# Mutating a minibinder against a bacterial Aha1-like protein

This site asks a binder to cover aromatic rings, prolines and methionines while accommodating the charged side chains and backbone polar groups that lie among them. It spans helices, strands and loops of a bacterial Activator of Hsp90 ATPase homologue 1/2-like C-terminal domain-containing protein. All structures and effects on binding described here come from computation, not experiment.

Target sequence: MTASTQHELVLVREFDAPREKIYKAWTDPDLMKQWFVPRPWGVAEATLDVRAGGSSVIVMQDPEGNQYPNRGVYLEIVKNEKIVFTDAYTSAWEPAEKPFFTGVILLEDLGNGRTKYTAKALHWRAEDKETHEKMGFHEGWGKAADQLAELLAKM

The binder has 69 residues and meets the site with two helices and their connecting loop.

Starting design: QHLNKAEMRIAIPILKRERRRKMARLRRLLRERYGDDKEHNNLMFYPGLVDEIAEISYTIMEYEKELRQ

The two are predicted to dock like this:
């Protein structure tokens, strides 16, 4: 029996905002459009059926109007605490030809209106994890977290 | 780094050329990963390259805005 090893990348931040606001920013399409991709890129469409088995469609758009759809499903939703999503399936449970990662967002209450935010990318293959890291997981997910912090300050 | 308007006019085409090169690299990576499957073209795997392209676009937009004043 071979022990399972996760090929994961992890970003951890502390936000000066309660879990409820962060959860809303991840689950409300109008809020997600404000932080999810680095400006001046944007989100042209976000349709989020936030429940286990619900579909997630996020269409990223560059400033010239080219679109890059990200389609997947939610695997686990715990309100204000946990969001798990994957590109391994469509909402019709059709397997994707090239699954890349499963995302895990954990929100832990630190008290005093502060939250420990943990964002994980879980990969099936070591090669995918290594490529993701070389292509700037920490910088890119960190930039998104910076934009999220800016949004949270205005909520 | 502050550029004057003449320097901005020179910099913009250089930045546009660099952005085209990085965009071509991004499209090549996406094609290698996903082929012709436009429905699952996930940019979250190349976030650093997307950031670099976004920073160039932001700089071009700021220069163009300054040149209109």
């Amino acid at each position: 029996m071979t022990a399972s090893t996760q090929h994961e990348l992890v970003l951890v931040r502390e936000f000066d905002a309660p879990r409820e606001k962060i959860y809303k920013a991840w689950t409300d399409p109008d809020l997600m459009k404000q932080w999810f991709v680095p400006r001046p890129w944007g989100v042209a469409e976000a349709t989020l059926d936030v429940r286990a088995g619900g579909s997630s469609v996020i269409v990223m758009q560059d400033p010239e109007g080219n679109q890059y759809p990200n389609r997947g499903v939610y695997l686990e939703i715990v309100k204000n605490e946990k969001i798990v999503f994957t590109d391994a399936y469509t909402s019709a449970w059709e397997p994707a030809e090239k699954p890349f990662f499963t995302g895990v967002i954990l929100l832990e209450d630190l008290g005093n209106g502060r939250t420990k935010y943990t964002a994980k990318a879980l990969h099936w293959r070591a090669e995918d994890k290594e490529t993701h890291e070389k292509m700037g997981f920490h910088e890119g997910w960190g930039k998104a977290a910076d934009q999220l912090a800016e949004l949270l300050a205005k909520m | 780094q502050h550029l004057n308007k003449a320097e901005m006019r020179i910099a913009i085409p250089i930045l546009k050329r660099e952005r085209r090169r990085k965009m071509a690299r991004l499209r090549r990576l996406l094609r290698e990963r996903y082929g012709d499957d436009k429905e699952h073209n996930n940019l979250m795997f190349y976030p650093g390259l997307v950031d670099e392209i976004a920073e160039i676009s932001y700089t071009i937009m700021e220069y163009e805005k300054e040149l209109r004043q």

Each mutant is made from, and compared with, the best design so far. Mutations are carried forward only where stated.

## V50K

V50K, in binder helix 2, is predicted to be harmful. Both residues contact target P38 and W41, and lysine adds a backbone hydrogen bond to the latter, but binder M23 and L49 lose their contacts with target W41 and M135, respectively. Placing a charge against two largely nonpolar rings probably costs more than new hydrogen bonding returns.

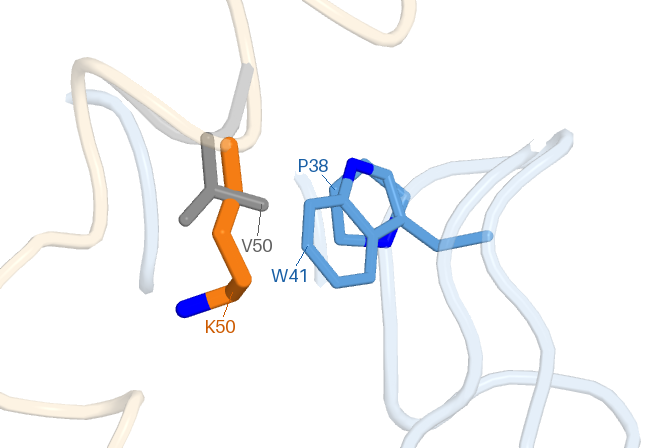
V50K beside target P38 and W41, with the old side chain gray, the new one orange and target residues blue. The close-ups each come from a single predicted structure, whose polar contacts are dashed; some don't hold up in repeat predictions, and the text doesn't count them.

## Y58F

Y58F, further along helix 2, leaves the modelled interface about the same. Either ring only grazes target P40, so the hydroxyl appears to contribute little.

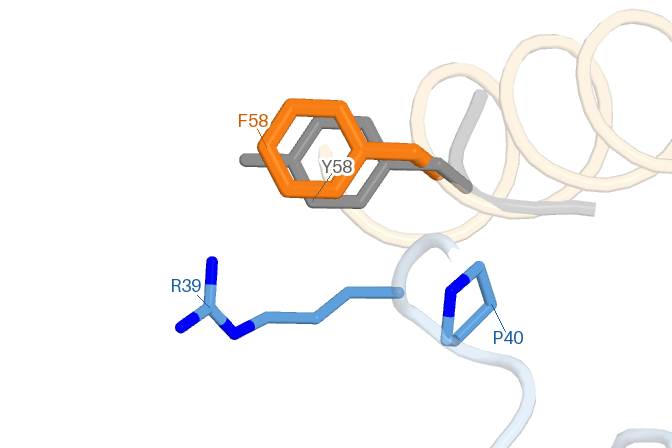
Y58F with target R39 and P40.

## L29I and G48N

Together, L29I in helix 1 and G48N in helix 2 are predicted to be harmless. Isoleucine gives up a marginal contact with target M135. Asparagine preserves glycine's backbone hydrogen bond to that methionine and adds side-chain bonds to the backbone of target K134 and M135. These may merely replace bonds to water.

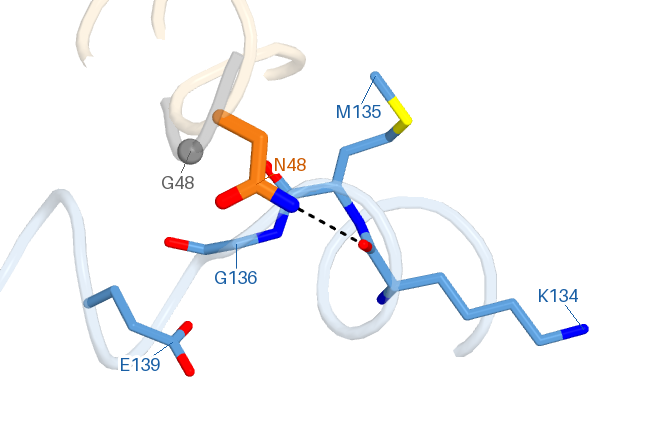
G48N with target K134, M135, G136 and E139.

## R27F

With R27F in helix 1, the modelled interface improves. Arginine has no stable target partner, whereas phenylalanine rests against target Y68, probably extending the nonpolar patch that binder L30 forms there. Elsewhere, binder N42 gains contact with target N70, and binder R33 and D51 gain hydrogen bonds. R27F is carried forward.

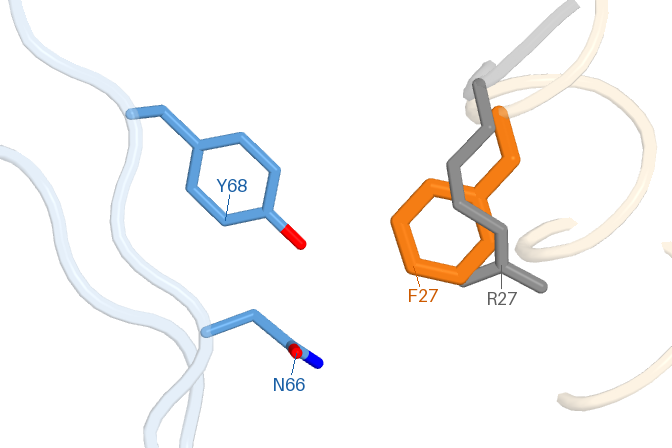
R27F with target N66 and Y68.

## P47F

P47F, at the start of helix 2, brings no appreciable predicted change. The ring retains proline's contacts with target G140 and W141, leaves H132 and reaches V37, P38 and M60. Binder M44 and D51 lose hydrogen bonds, however, which may offset the wider coverage.

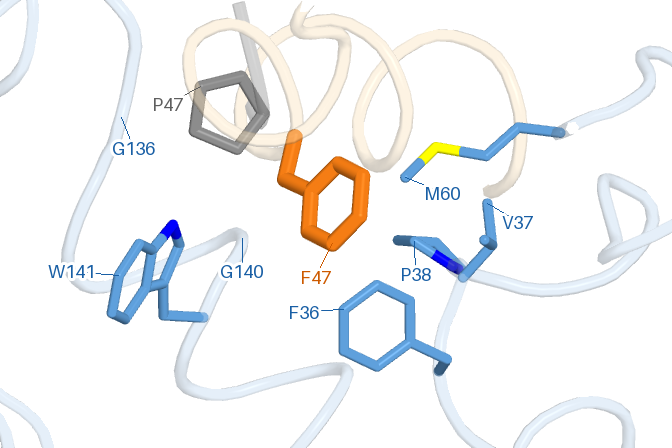
P47F among target residues including V37, P38, M60 and W141.

## V50I and D51E

Combining V50I and D51E in helix 2 gives a predicted loss. Isoleucine touches target P38 and W41, as valine does. Glutamate stays against target P38 and K143 but lacks aspartate's hydrogen bond to the G140 backbone. That missing bond or the added bulk could be responsible; the pair does not separate them.

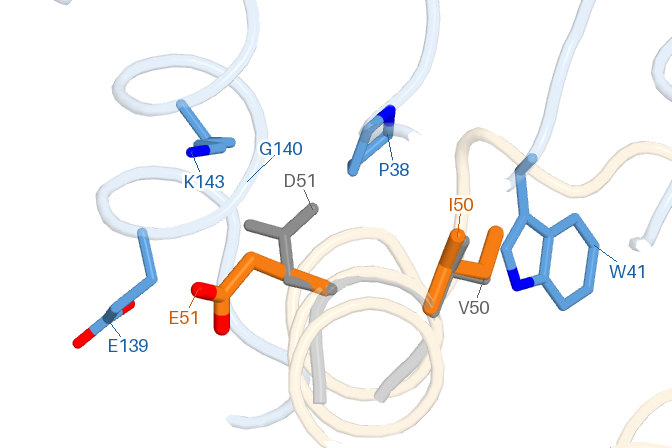
V50I and D51E with target P38, W41, E139, G140 and K143.

## R33M

The modelled interface deteriorates with R33M in helix 1. Methionine lies against target F100, but the hydrogen bonds to target K98 and the P99 backbone disappear. Its side chain cannot donate to a backbone carbonyl, which suggests that arginine's polar end matters at this target loop.

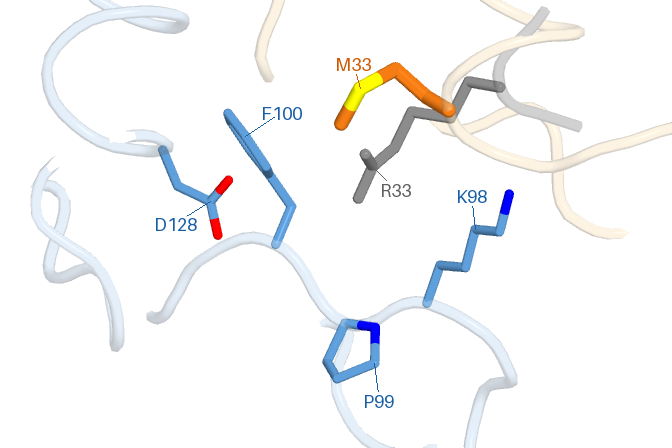
R33M with target K98, P99, F100 and D128.

## N41D

The loop mutation N41D is predicted to be harmless. Both asparagine and aspartate sit at the fringe of target Y68 and P69, so the new charge probably remains solvated.

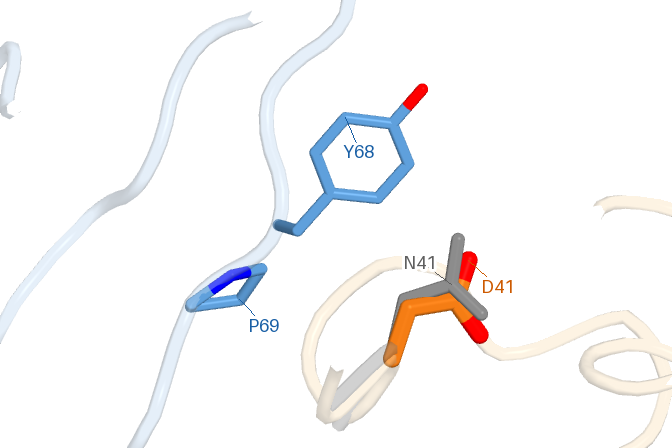
N41D with target Y68 and P69.

## N42S and D51L

N42S in the loop and D51L in helix 2 yield a predicted gain. Serine keeps the contact with target N70 and adds a hydrogen bond to it. Leucine forfeits the bond to target G140 but contacts E139 as well as P38 and K143, plausibly covering the proline and the aliphatic stems of the charged residues. Neither mutation can be credited alone, and both are carried forward.

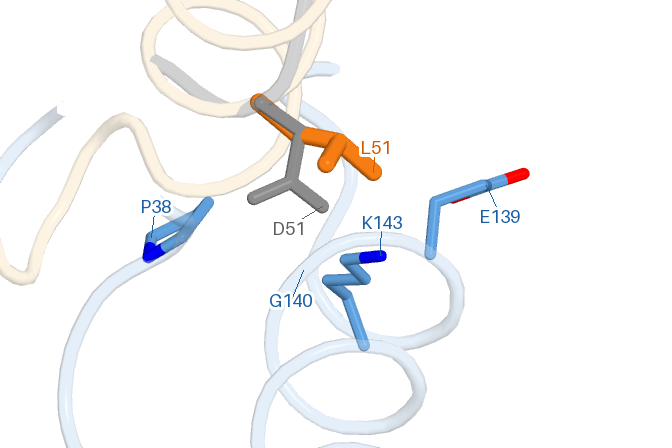
D51L with target P38, E139, G140 and K143.

## M44W

In the binder loop, M44W is predicted to be harmful. Methionine sits among target M60, N70 and F101. Tryptophan leaves target M60 and reaches F36, F85, F100 and W141, while binder M23 and S42 lose packing contacts. Despite its aromatic neighbors, the rigid indole may be too large to fit without shifting the binder.

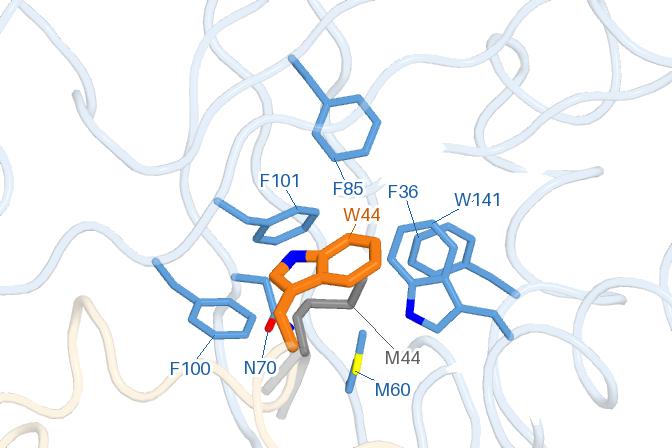
M44W with target F36, M60, N70, F85, F100, F101 and W141.

## L51I

A predicted loss follows from L51I in helix 2. Isoleucine retains target P38, E139 and K143 and adds G140, but binder M44 loses its backbone hydrogen bond to target H132, and binder P47 leaves target W141. Since both isomers are hydrophobic, shape is the likely cause: branching next to the backbone may fit less well here.

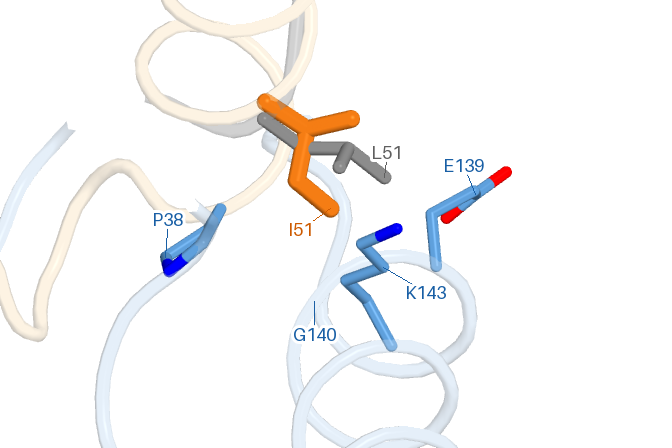
L51I with target P38, E139, G140 and K143.

## E39W and P47T

When E39W in the loop is paired with P47T in helix 2, the modelled interface deteriorates. Tryptophan leans on target R71 without glutamate's salt bridge or backbone hydrogen bond. Threonine keeps target W141 but loses proline's contacts with H132, G136 and G140. Either change could account for the result.

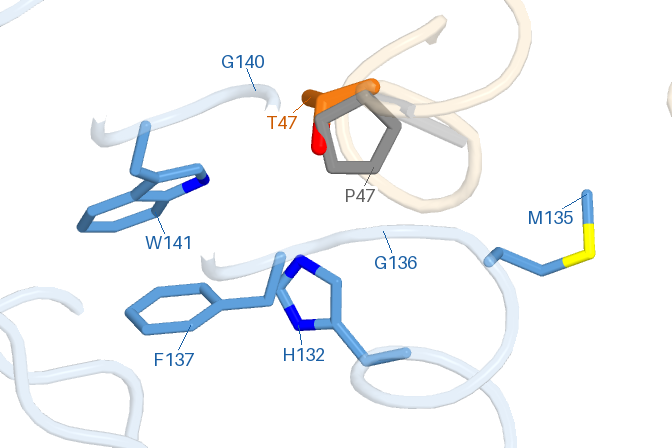
P47T among target residues including H132, G136, G140 and W141.

## R25G

R25G in helix 1 is predicted to be roughly neutral. Arginine only brushes target M135 and glycine has no lasting contact, consistent with a peripheral position. The backbone hydrogen bond from binder M44 to target H132 also disappears, so that bond alone seems not to be decisive.

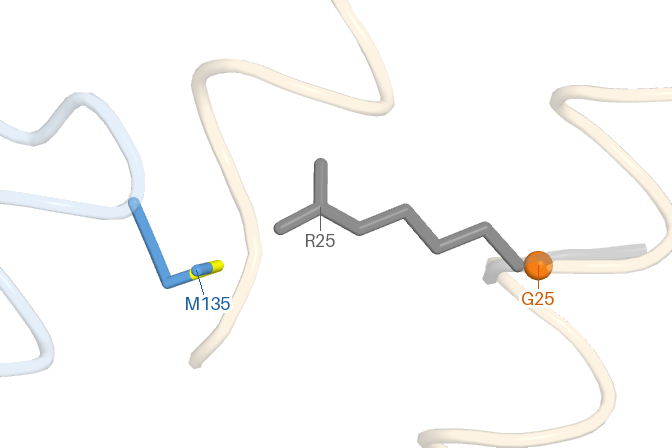
R25G with target M135.

## E39V

The loop mutation E39V produces a predicted loss. Valine maintains the backbone hydrogen bond to target R71 and touches that residue, but cannot form the salt bridge. Together with the mutant containing E39W, this points to charge pairing as glutamate's contribution.

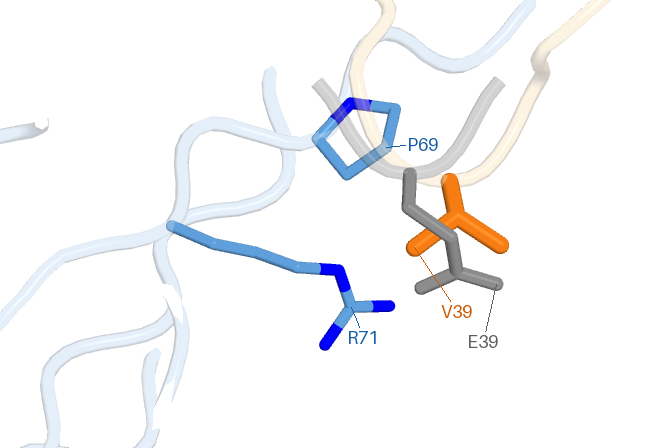
E39V with target P69 and R71.

## M44V and F45T

The adjacent loop mutations M44V and F45T are predicted to be harmless as a pair. Valine trades target M60 for F100 while retaining N70 and F101, and threonine contacts target F100 as phenylalanine does. The loop apparently reaches this surface without large side chains at either position.

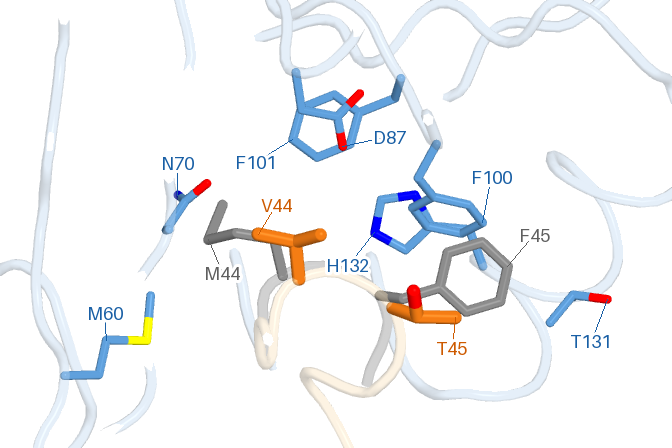
M44V and F45T among target residues including M60, N70, F100 and F101.

## F45P

F45P, in the same loop, is predicted to be helpful and is carried forward. Both residues touch target F100 and nothing changes elsewhere, so the contacts do not explain the gain. Proline may restrain the loop in a suitable conformation, which neither phenylalanine nor threonine would do as strongly.

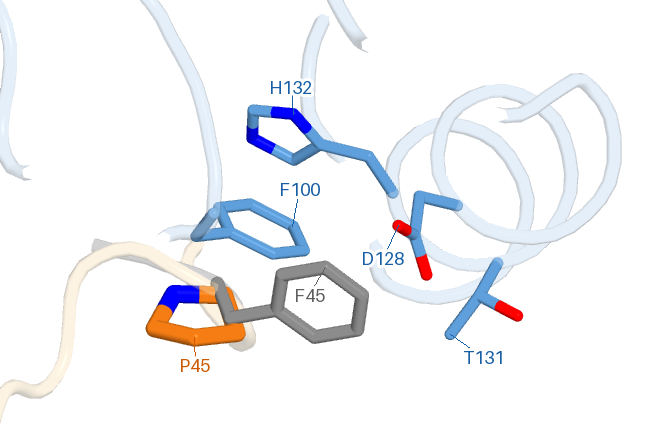
F45P with target F100, D128, T131 and H132.

## A54L

A54L in helix 2 causes a large predicted loss. Alanine fits against target P38 and W41, and leucine additionally meets P40. The helix probably approaches this target loop too closely to accommodate the larger side chain.

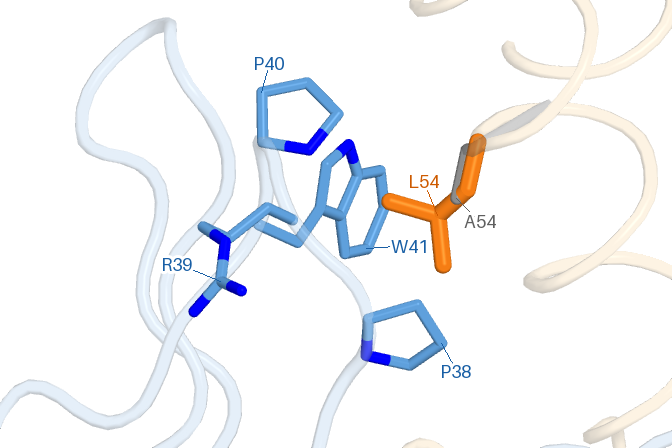
A54L with target P38, R39, P40 and W41.

## R27F, N42S, F45P and D51L combined

The best design overall carries R27F, N42S, F45P and D51L. It shows a large predicted gain over the start, and its interface is modelled with confidence.

Final sequence: QHLNKAEMRIAIPILKRERRRKMARLFRLLRERYGDDKEHNSLMPYPGLVLEIAEISYTIMEYEKELRQ

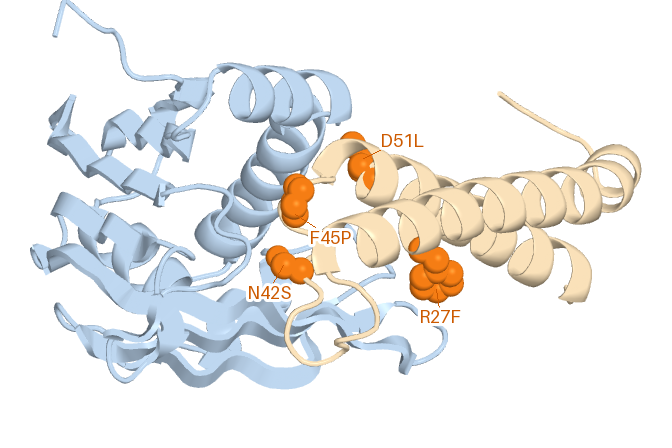
The whole final complex, with the target pale blue, the binder pale orange and side chains that differ from the start as orange spheres.

## What the predictions favor at this site

On binder helix 1, the predictions favor nonpolar coverage of target Y68, supplied by binder F27 and L30, and arginine at position 33 to hydrogen-bond with the backbone of target K98 and P99.

In the binder loop, they favor glutamate at 39 opposite target R71, a moderately sized hydrophobic residue at 44 near target F101, and proline at 45. Binder L43, which is not varied, covers target W41, M60 and Y68. Serine at 42 bonds to target N70, although its support comes only in combination with D51L.

On binder helix 2, they favor compact nonpolar residues against target P38 and W41, namely valine at 50 and alanine at 54, with leucine preferred to isoleucine at 51. Binder positions 25, 41 and 58 are peripheral and tolerate the mutations tried.

The changes to avoid are removing the polar groups at binder positions 33 and 39, placing lysine at 50, and adding bulk at 44 or especially 54, where touching more target residues still gives a poorer modelled interface.